The starting design is an antibody Fv that sits against helices and loops of a bacterial ABM domain-containing protein, its target. All structures and outcomes here come from computation rather than measurement, so real binding may differ.

Target sequence: MHRIAKIKVDAKQLDVYKSLLNEQMNTAIKVEPGVLSYTAVADKKDATSIIIFEVYASVEAYQSHILTPHFKKYKDAVKDMVLSLELIDTDVVCQAKKENF

Starting design: VH: QVQLQQSGPRLVRPSQTLSLTCAISGDSVNSKIVFYSWIRQSPSRGLEWLGRTYFLSPWKNEYAVSVKSRITVNPDTSRNQFTLQLNSVTPEDTALYYCARPNVLGLANIFSYWGQGTLVTVSS VL: QSALTQPASVSGSPGQSITISCTGTSSDVVDLDYATWYQQHPDKAPKVLLYYVDQRASGVSSRFSGSKSGNTASLTISGLQAEDQADYHCSSFEDDDLVVFGGGTKLTVL

Predicted structure:
Amino acid sequence: MHRIAKIKVDAKQLDVYKSLLNEQMNTAIKVEPGVLSYTAVADKKDATSIIIFEVYASVEAYQSHILTPHFKKYKDAVKDMVLSLELIDTDVVCQAKKENF
Amino acid sequence: QVQLQQSGPRLVRPSQTLSLTCAISGDSVNSKIVFYSWIRQSPSRGLEWLGRTYFLSPWKNEYAVSVKSRITVNPDTSRNQFTLQLNSVTPEDTALYYCARPNVLGLANIFSYWGQGTLVTVSS
Amino acid sequence: QSALTQPASVSGSPGQSITISCTGTSSDVVDLDYATWYQQHPDKAPKVLLYYVDQRASGVSSRFSGSKSGNTASLTISGLQAEDQADYHCSSFEDDDLVVFGGGTKLTVL
């Protein structure tokens, strides 16, 4: 399951939001076998526009992920920092990377 | 259908290296969605998680603080197994050793699959 | 010592309810929102009963329930039966990602 999240963040809370996002993403990778990859980037022209590339082993792994204590804590902590959220379900066209990257 | 079959010696001398093997069937040791762990059990300390290995290109390992200076967990993809090596053992390392794997839907501490256990005695 | 403390033993009579506690030494080190409970019969590997404090694993009787208050997670067994006589272990994460177990509790059914 490959997904894109587009997030617009309150500029006054951007640094706190990034810290909370980074903590949640690293925890998920460390303790959830079904969470395979996260890449979060900010637009250089607008640092409050954040895009996350998400890869889960399956739809069921994603459904398990959103029930975890660390996801729920993140979601609750950032709810007043997130101005908009768009979730885009995707099909893979290509996924290539060097070994050990 | 996942089965974990353990092998290794049951007696180890103090200061030597304890080595155990866990053979996997019905799953792959290099699966990106599973973490393989070693856990031991003794009357004095109960269950102790020792460490895990998993493949997220590259291989990753995490070890319990109490043993991290002495432990190595190695995958072997050619034989579909993984090993525990615990160096410089003392009688305090005498325990029942298990390999274990979590459920793929959930967290790495929710161990749904266990090997049969290997009782290792560390004695002169 | 483990970062999770359990009583060494508890006992109860058939049909009664009993509760087994699992207390973290510090909420900054151990997060009991991840509390997982295992049942272990003699000469058997542990079996998952509950995870995320109160979620029952597949096939686990509703007689097993869980709760959390402060730094303590609890396993409650209602309608106690002879086959409930076993060791019970709690588990969580220490330092966000390292697995930790409590010392275990022997339940005797009298």

Numbering runs sequentially along each chain rather than by an antibody scheme. Heavy Leu107, heavy Ala108 and light Phe93 gather around target Val31, while the CDR-H3 backbone hydrogen-bonds to target Val31 and Ser64. Light Asp33, Tyr34 and Tyr52 cover target Pro69. Each candidate is compared with its parent, the best design so far.

## Heavy 107

Which direction does binding move with heavy L107M? Nowhere; it is predicted to stay about flat. Methionine lies against target Val31 as leucine does, suggesting that either hydrophobic side chain serves. Several contacts elsewhere shift without apparent cost, and the parent stays.

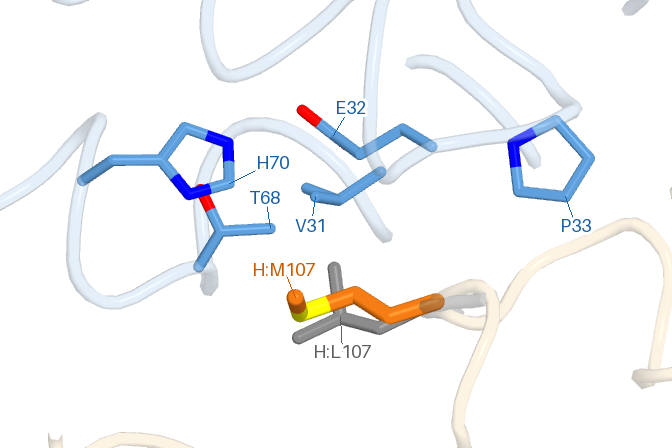
Heavy L107M near target Val31, Pro33 and His70, with the old side chain gray, the new one orange and target residues blue. These views use one predicted model apiece and draw its polar contacts as dashes; the description keeps to bonds found in a majority of the models.

## Heavy 56 and 57

How does heavy L56Y+S57T look for binding? Unremarkable, with predicted binding essentially unchanged. Heavy Leu56 only grazes target Leu36, whereas tyrosine hydrogen-bonds to that residue's backbone and meets target Ile29. Heavy 57 remains marginal. The added contacts bring no evident benefit, and the pair is set aside.

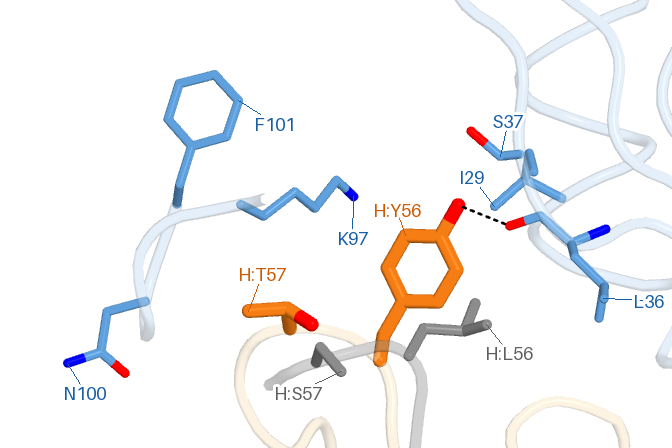
Heavy L56Y+S57T near target Ile29, Leu36, Asn100 and Phe101.

## Heavy 102

Is heavy P102Y likely to gain or lose affinity? It is predicted to lose a great deal. The proline only brushes target Pro33, yet the candidate cannot be placed reliably on the target. Proline restricts the backbone, so it may hold CDR-H3 in shape, or tyrosine may simply not fit.

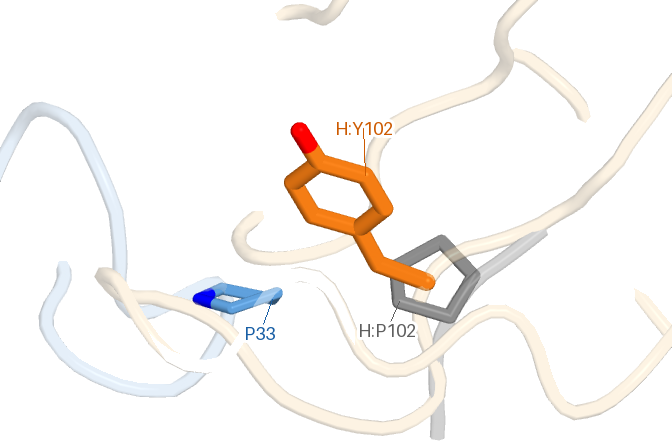
Heavy P102Y laid onto the parent's pose, beside target Pro33.

## Light 98

Is light L98T worse at binding than the parent? No, it is computed to be roughly equivalent. Neither side chain keeps in contact with the target. A hydrogen bond from heavy Arg52 to the target Lys30 backbone disappears, suggesting that it is dispensable. The parent stays.

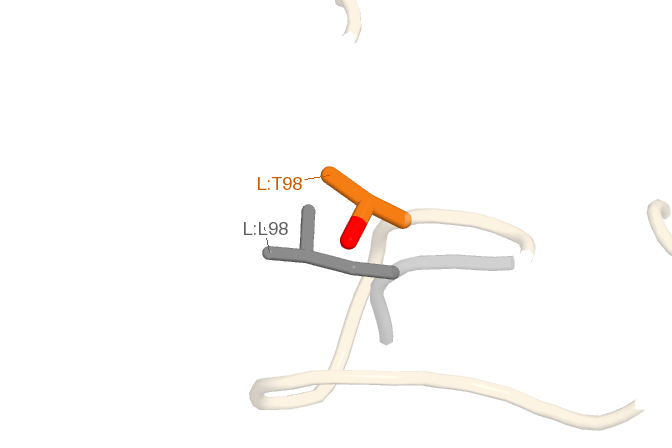
Light L98T, with no target residue close enough to draw.

## Heavy 33 and light 93

Does heavy I33L + light F93L bring a gain in affinity? No, it reduces predicted affinity. In the parent, heavy Ile33 rests on target Ala57 and light Phe93 on target Val31; the candidate's placement is uncertain. Both sites remain hydrophobic, so shape may matter, but neither replacement can be blamed alone.

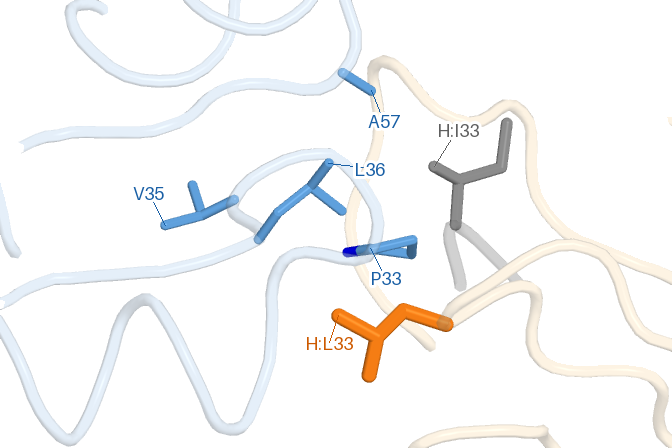
Heavy I33L near target Pro33, Leu36 and Ala57.

## Heavy 105 and light 52

Which way does binding move with heavy L105Q + light Y52M? Upward, in the prediction, and both replacements carry forward. Heavy 105 shifts from target Glu60 to Ala61. Light Met52 keeps tyrosine's contacts with target Thr68 and Pro69 and adds Leu67, perhaps because a flexible chain follows that surface better. Heavy Val104 gains a backbone hydrogen bond with target Gly34, while heavy Arg52 and Leu107 release target Lys30 and Val31, respectively. This comparison cannot divide the credit.

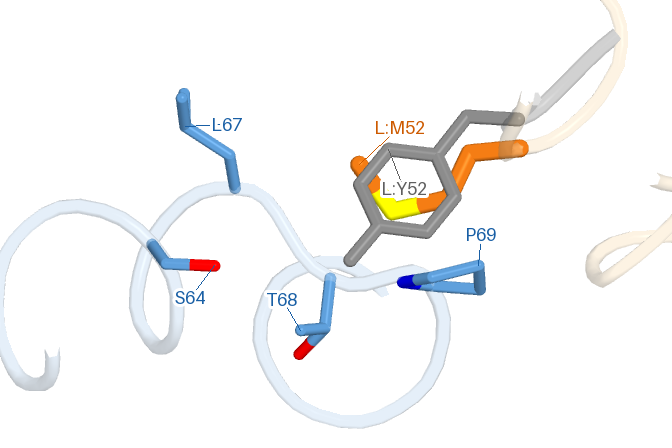
Light Y52M near target Leu67, Thr68 and Pro69.

## Heavy 105

How does heavy Q105L look for binding? Neutral, as modelled. Leucine keeps glutamine's contact with target Ala61 and adds Glu60, and heavy Arg52 regains its hydrogen bond. Since restoring leucine preserves the preceding gain, light Met52 is its likely source. The parent keeps heavy Gln105.

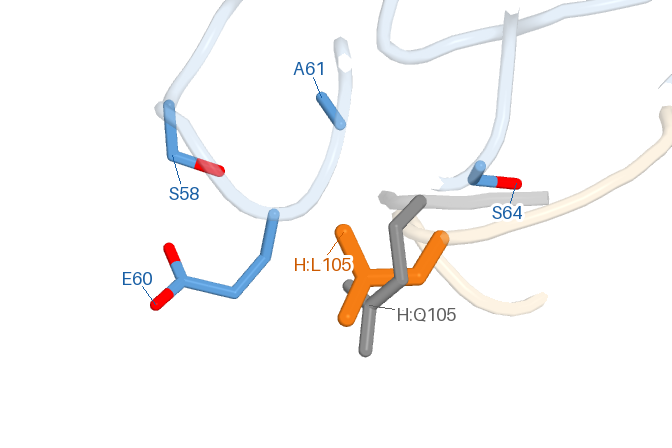
Heavy Q105L near target Glu60, Ala61 and Ser64.

## Heavy 108 and light 34

Should heavy A108R + light Y34F gain or lose affinity? A large loss is expected, and no dependable pose emerges. In the parent, heavy Ala108 nestles against target Val31 and Pro33, and light Tyr34 hydrogen-bonds to target His70. Arginine may crowd the former site and phenylalanine lacks the hydroxyl for the latter; either could be responsible.

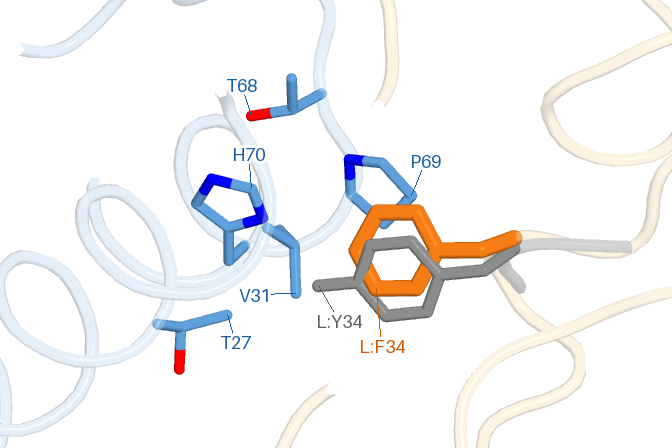
Light Y34F laid onto the parent's pose, near target Pro69 and His70.

## Light 96

Does light D96Y bind worse than the parent? No, it is predicted to bind better, and it becomes the parent. Aspartate only skims target Val31, whereas tyrosine settles against target Thr27. The larger, uncharged ring plausibly covers this helix better. Elsewhere, heavy Ile33 gains contact with target Ala57 and heavy Gln105 leaves target Ala61.

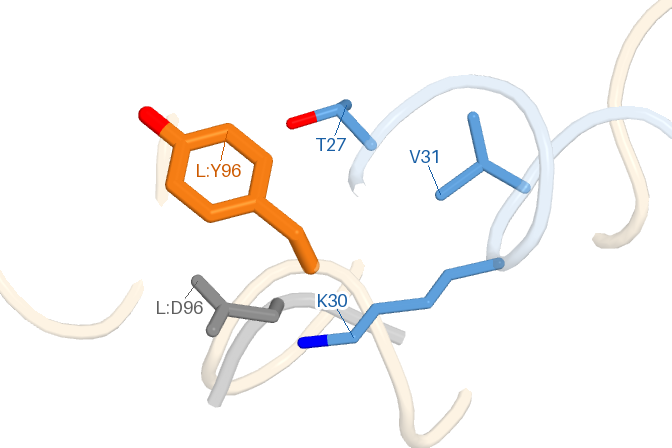
Light D96Y near target Thr27, Lys30 and Val31.

## Light 93

Is light F93Y a gain-of-affinity replacement? No, computed affinity falls. Both rings contact target Val31, and the candidate even adds contacts, including a salt bridge between light Asp97 and target Lys30. The contacts do not explain the loss, though burying a hydroxyl could be costly.

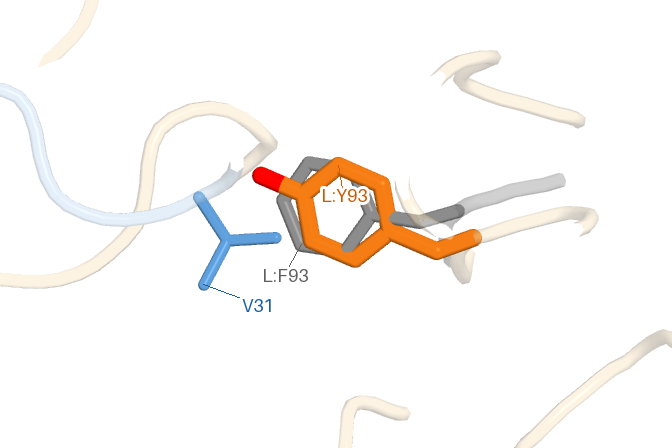
Light F93Y beside target Val31.

## Heavy 33 and light 31

Where does binding go with heavy I33F + light D31W? Downward, by prediction. Heavy Ile33 spans target Leu36 and Ala57, but phenylalanine retains only Leu36. Light 31 has no lasting target contact either way. A poorer fit at heavy 33 is plausible, although tryptophan could act indirectly.

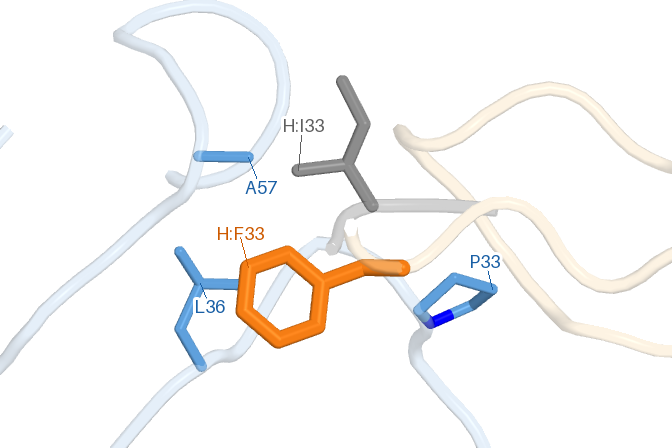
Heavy I33F near target Pro33, Leu36 and Ala57.

## Heavy 56

How does heavy L56R look for binding? Promising: modelled binding improves, and the replacement is kept. Leucine's faint contact with target Leu36 gives way to a hydrogen bond with the target Pro33 backbone. A polar side chain may suit this edge of the interface better.

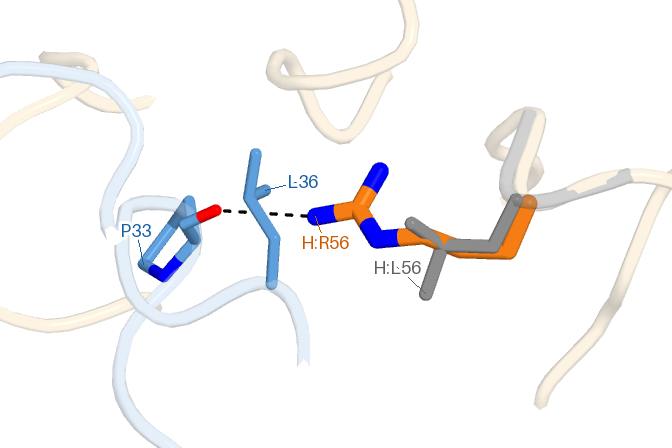
Heavy L56R near target Pro33 and Leu36.

## Heavy 108

Is heavy A108Y likely to raise or lower affinity? A steep drop is predicted. Tyrosine preserves alanine's contacts with target Val31 and Pro33, including the backbone hydrogen bond, and adds target Lys30. Heavy Pro58, however, leaves target Asn100. These changes hardly explain so large a loss, though the extra bulk may strain the fit.

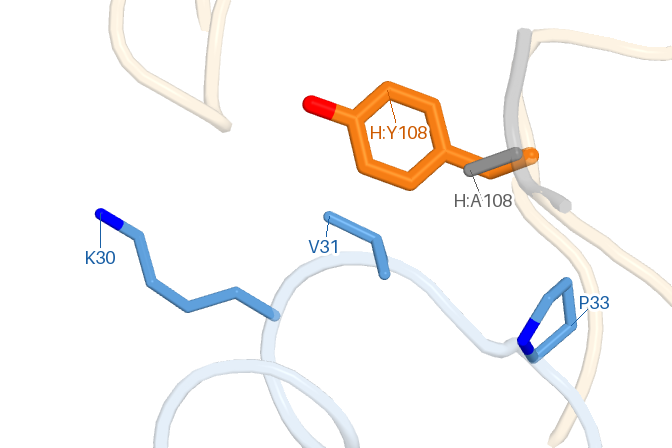
Heavy A108Y near target Lys30, Val31 and Pro33.

## Heavy 35 and 104

Is heavy F35P+V104G a weaker binder than the parent? Yes, it is modelled as weaker. Proline, like phenylalanine, meets target Pro33, but glycine loses valine's backbone hydrogen bond with target Gly34. The bond to target Ser64 passes from heavy Gly106 to Gln105. Glycine may loosen CDR-H3, though the proline could also contribute.

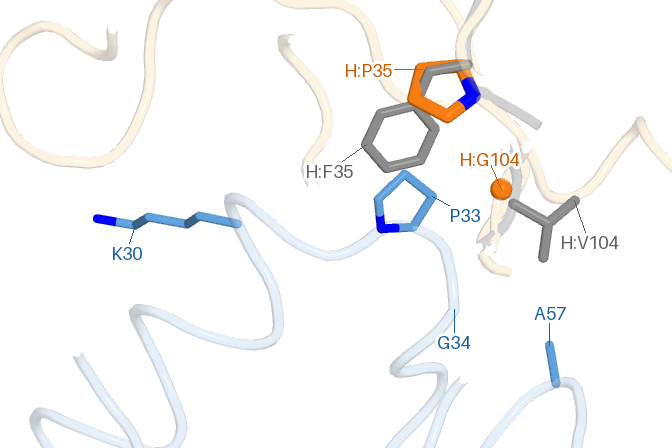
Heavy F35P+V104G near target Lys30, Pro33, Gly34 and Ala57.

## Heavy 106

Does heavy G106T improve affinity? No, it lowers predicted affinity. Glycine's backbone hydrogen-bonds to target Ser64, whereas threonine makes only glancing contacts. Heavy Gln105 takes over that bond, and heavy Pro58 loses target Asn100. The loop may need glycine's small size or backbone freedom here.

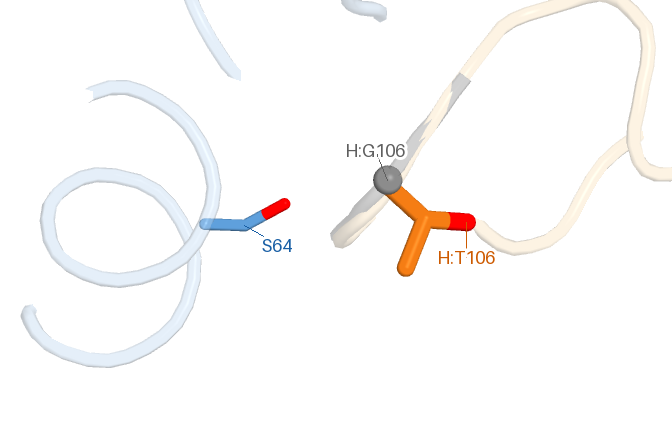
Heavy G106T beside target Ser64.

## Heavy 106 and light 93

Which direction does binding take with heavy G106T + light F93L? Sharply downward, as computed. Threonine again forfeits the bond to target Ser64, while leucine still reaches target Val31. The loss exceeds that of heavy G106T alone, suggesting that leucine is a poor stand-in for the ring, at least in this combination.

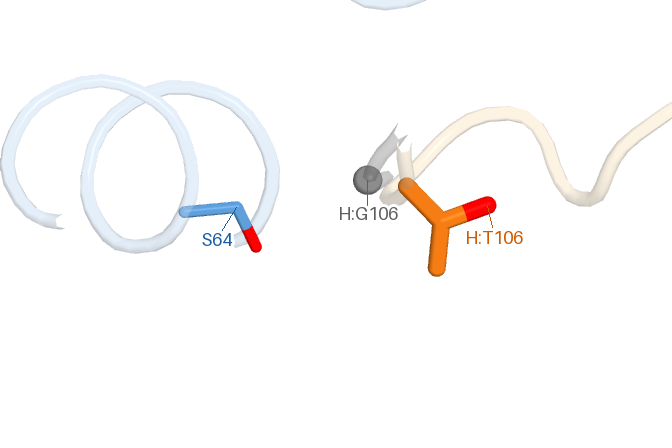
Heavy G106T in the paired candidate, beside target Ser64.

## Heavy 56 again

How does heavy R56N look for binding? Much the same, in the prediction, so arginine stays. Asparagine loses the hydrogen bond to target Pro33 and only brushes target Leu36. That bond alone therefore seems unlikely to explain arginine's advantage over leucine; polarity may matter more.

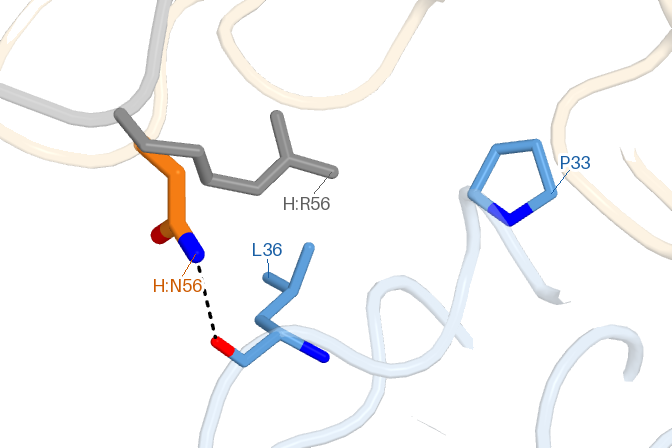
Heavy R56N near target Pro33 and Leu36.

## What the predictions favor

The best design carries heavy L56R+L105Q and light Y52M+D96Y. It is predicted to bind far better than the start, with a confidently modelled interface.

Its sequence: VH: QVQLQQSGPRLVRPSQTLSLTCAISGDSVNSKIVFYSWIRQSPSRGLEWLGRTYFRSPWKNEYAVSVKSRITVNPDTSRNQFTLQLNSVTPEDTALYYCARPNVQGLANIFSYWGQGTLVTVSS VL: QSALTQPASVSGSPGQSITISCTGTSSDVVDLDYATWYQQHPDKAPKVLLYMVDQRASGVSSRFSGSKSGNTASLTISGLQAEDQADYHCSSFEDYDLVVFGGGTKLTVL

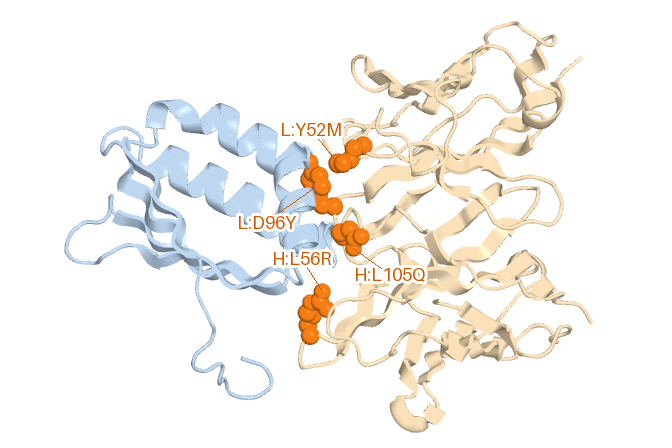
The whole final complex, with the target pale blue, the binder pale orange and side chains that differ from the start as orange spheres.

The predictions favor a CDR-H3 whose backbone lies close to the target, with heavy Val104, Gly106 and Ala108 hydrogen-bonding to target Gly34, Ser64 and Val31, respectively. Around target Val31, they favor phenylalanine at light 93 and accept leucine or methionine at heavy 107. Tyrosine at light 96 extends this patch, covering target Thr27, Lys30 and Val31 in the best design.

On the flanks, target Pro69 appears to suit flexible, hydrophobic light Met52, alongside light Tyr34 and its hydrogen bonding to target His70. Heavy Ile33 and Phe35 supply nonpolar contact with target Leu36, Ala57 and Pro33. Heavy 56 does well with polar arginine or asparagine, and heavy 105 accepts glutamine or leucine.

The predictions argue against bulk at heavy 108, threonine at heavy 106, tyrosine in place of heavy Pro102 and a hydroxyl on light Phe93, even where a replacement adds contacts.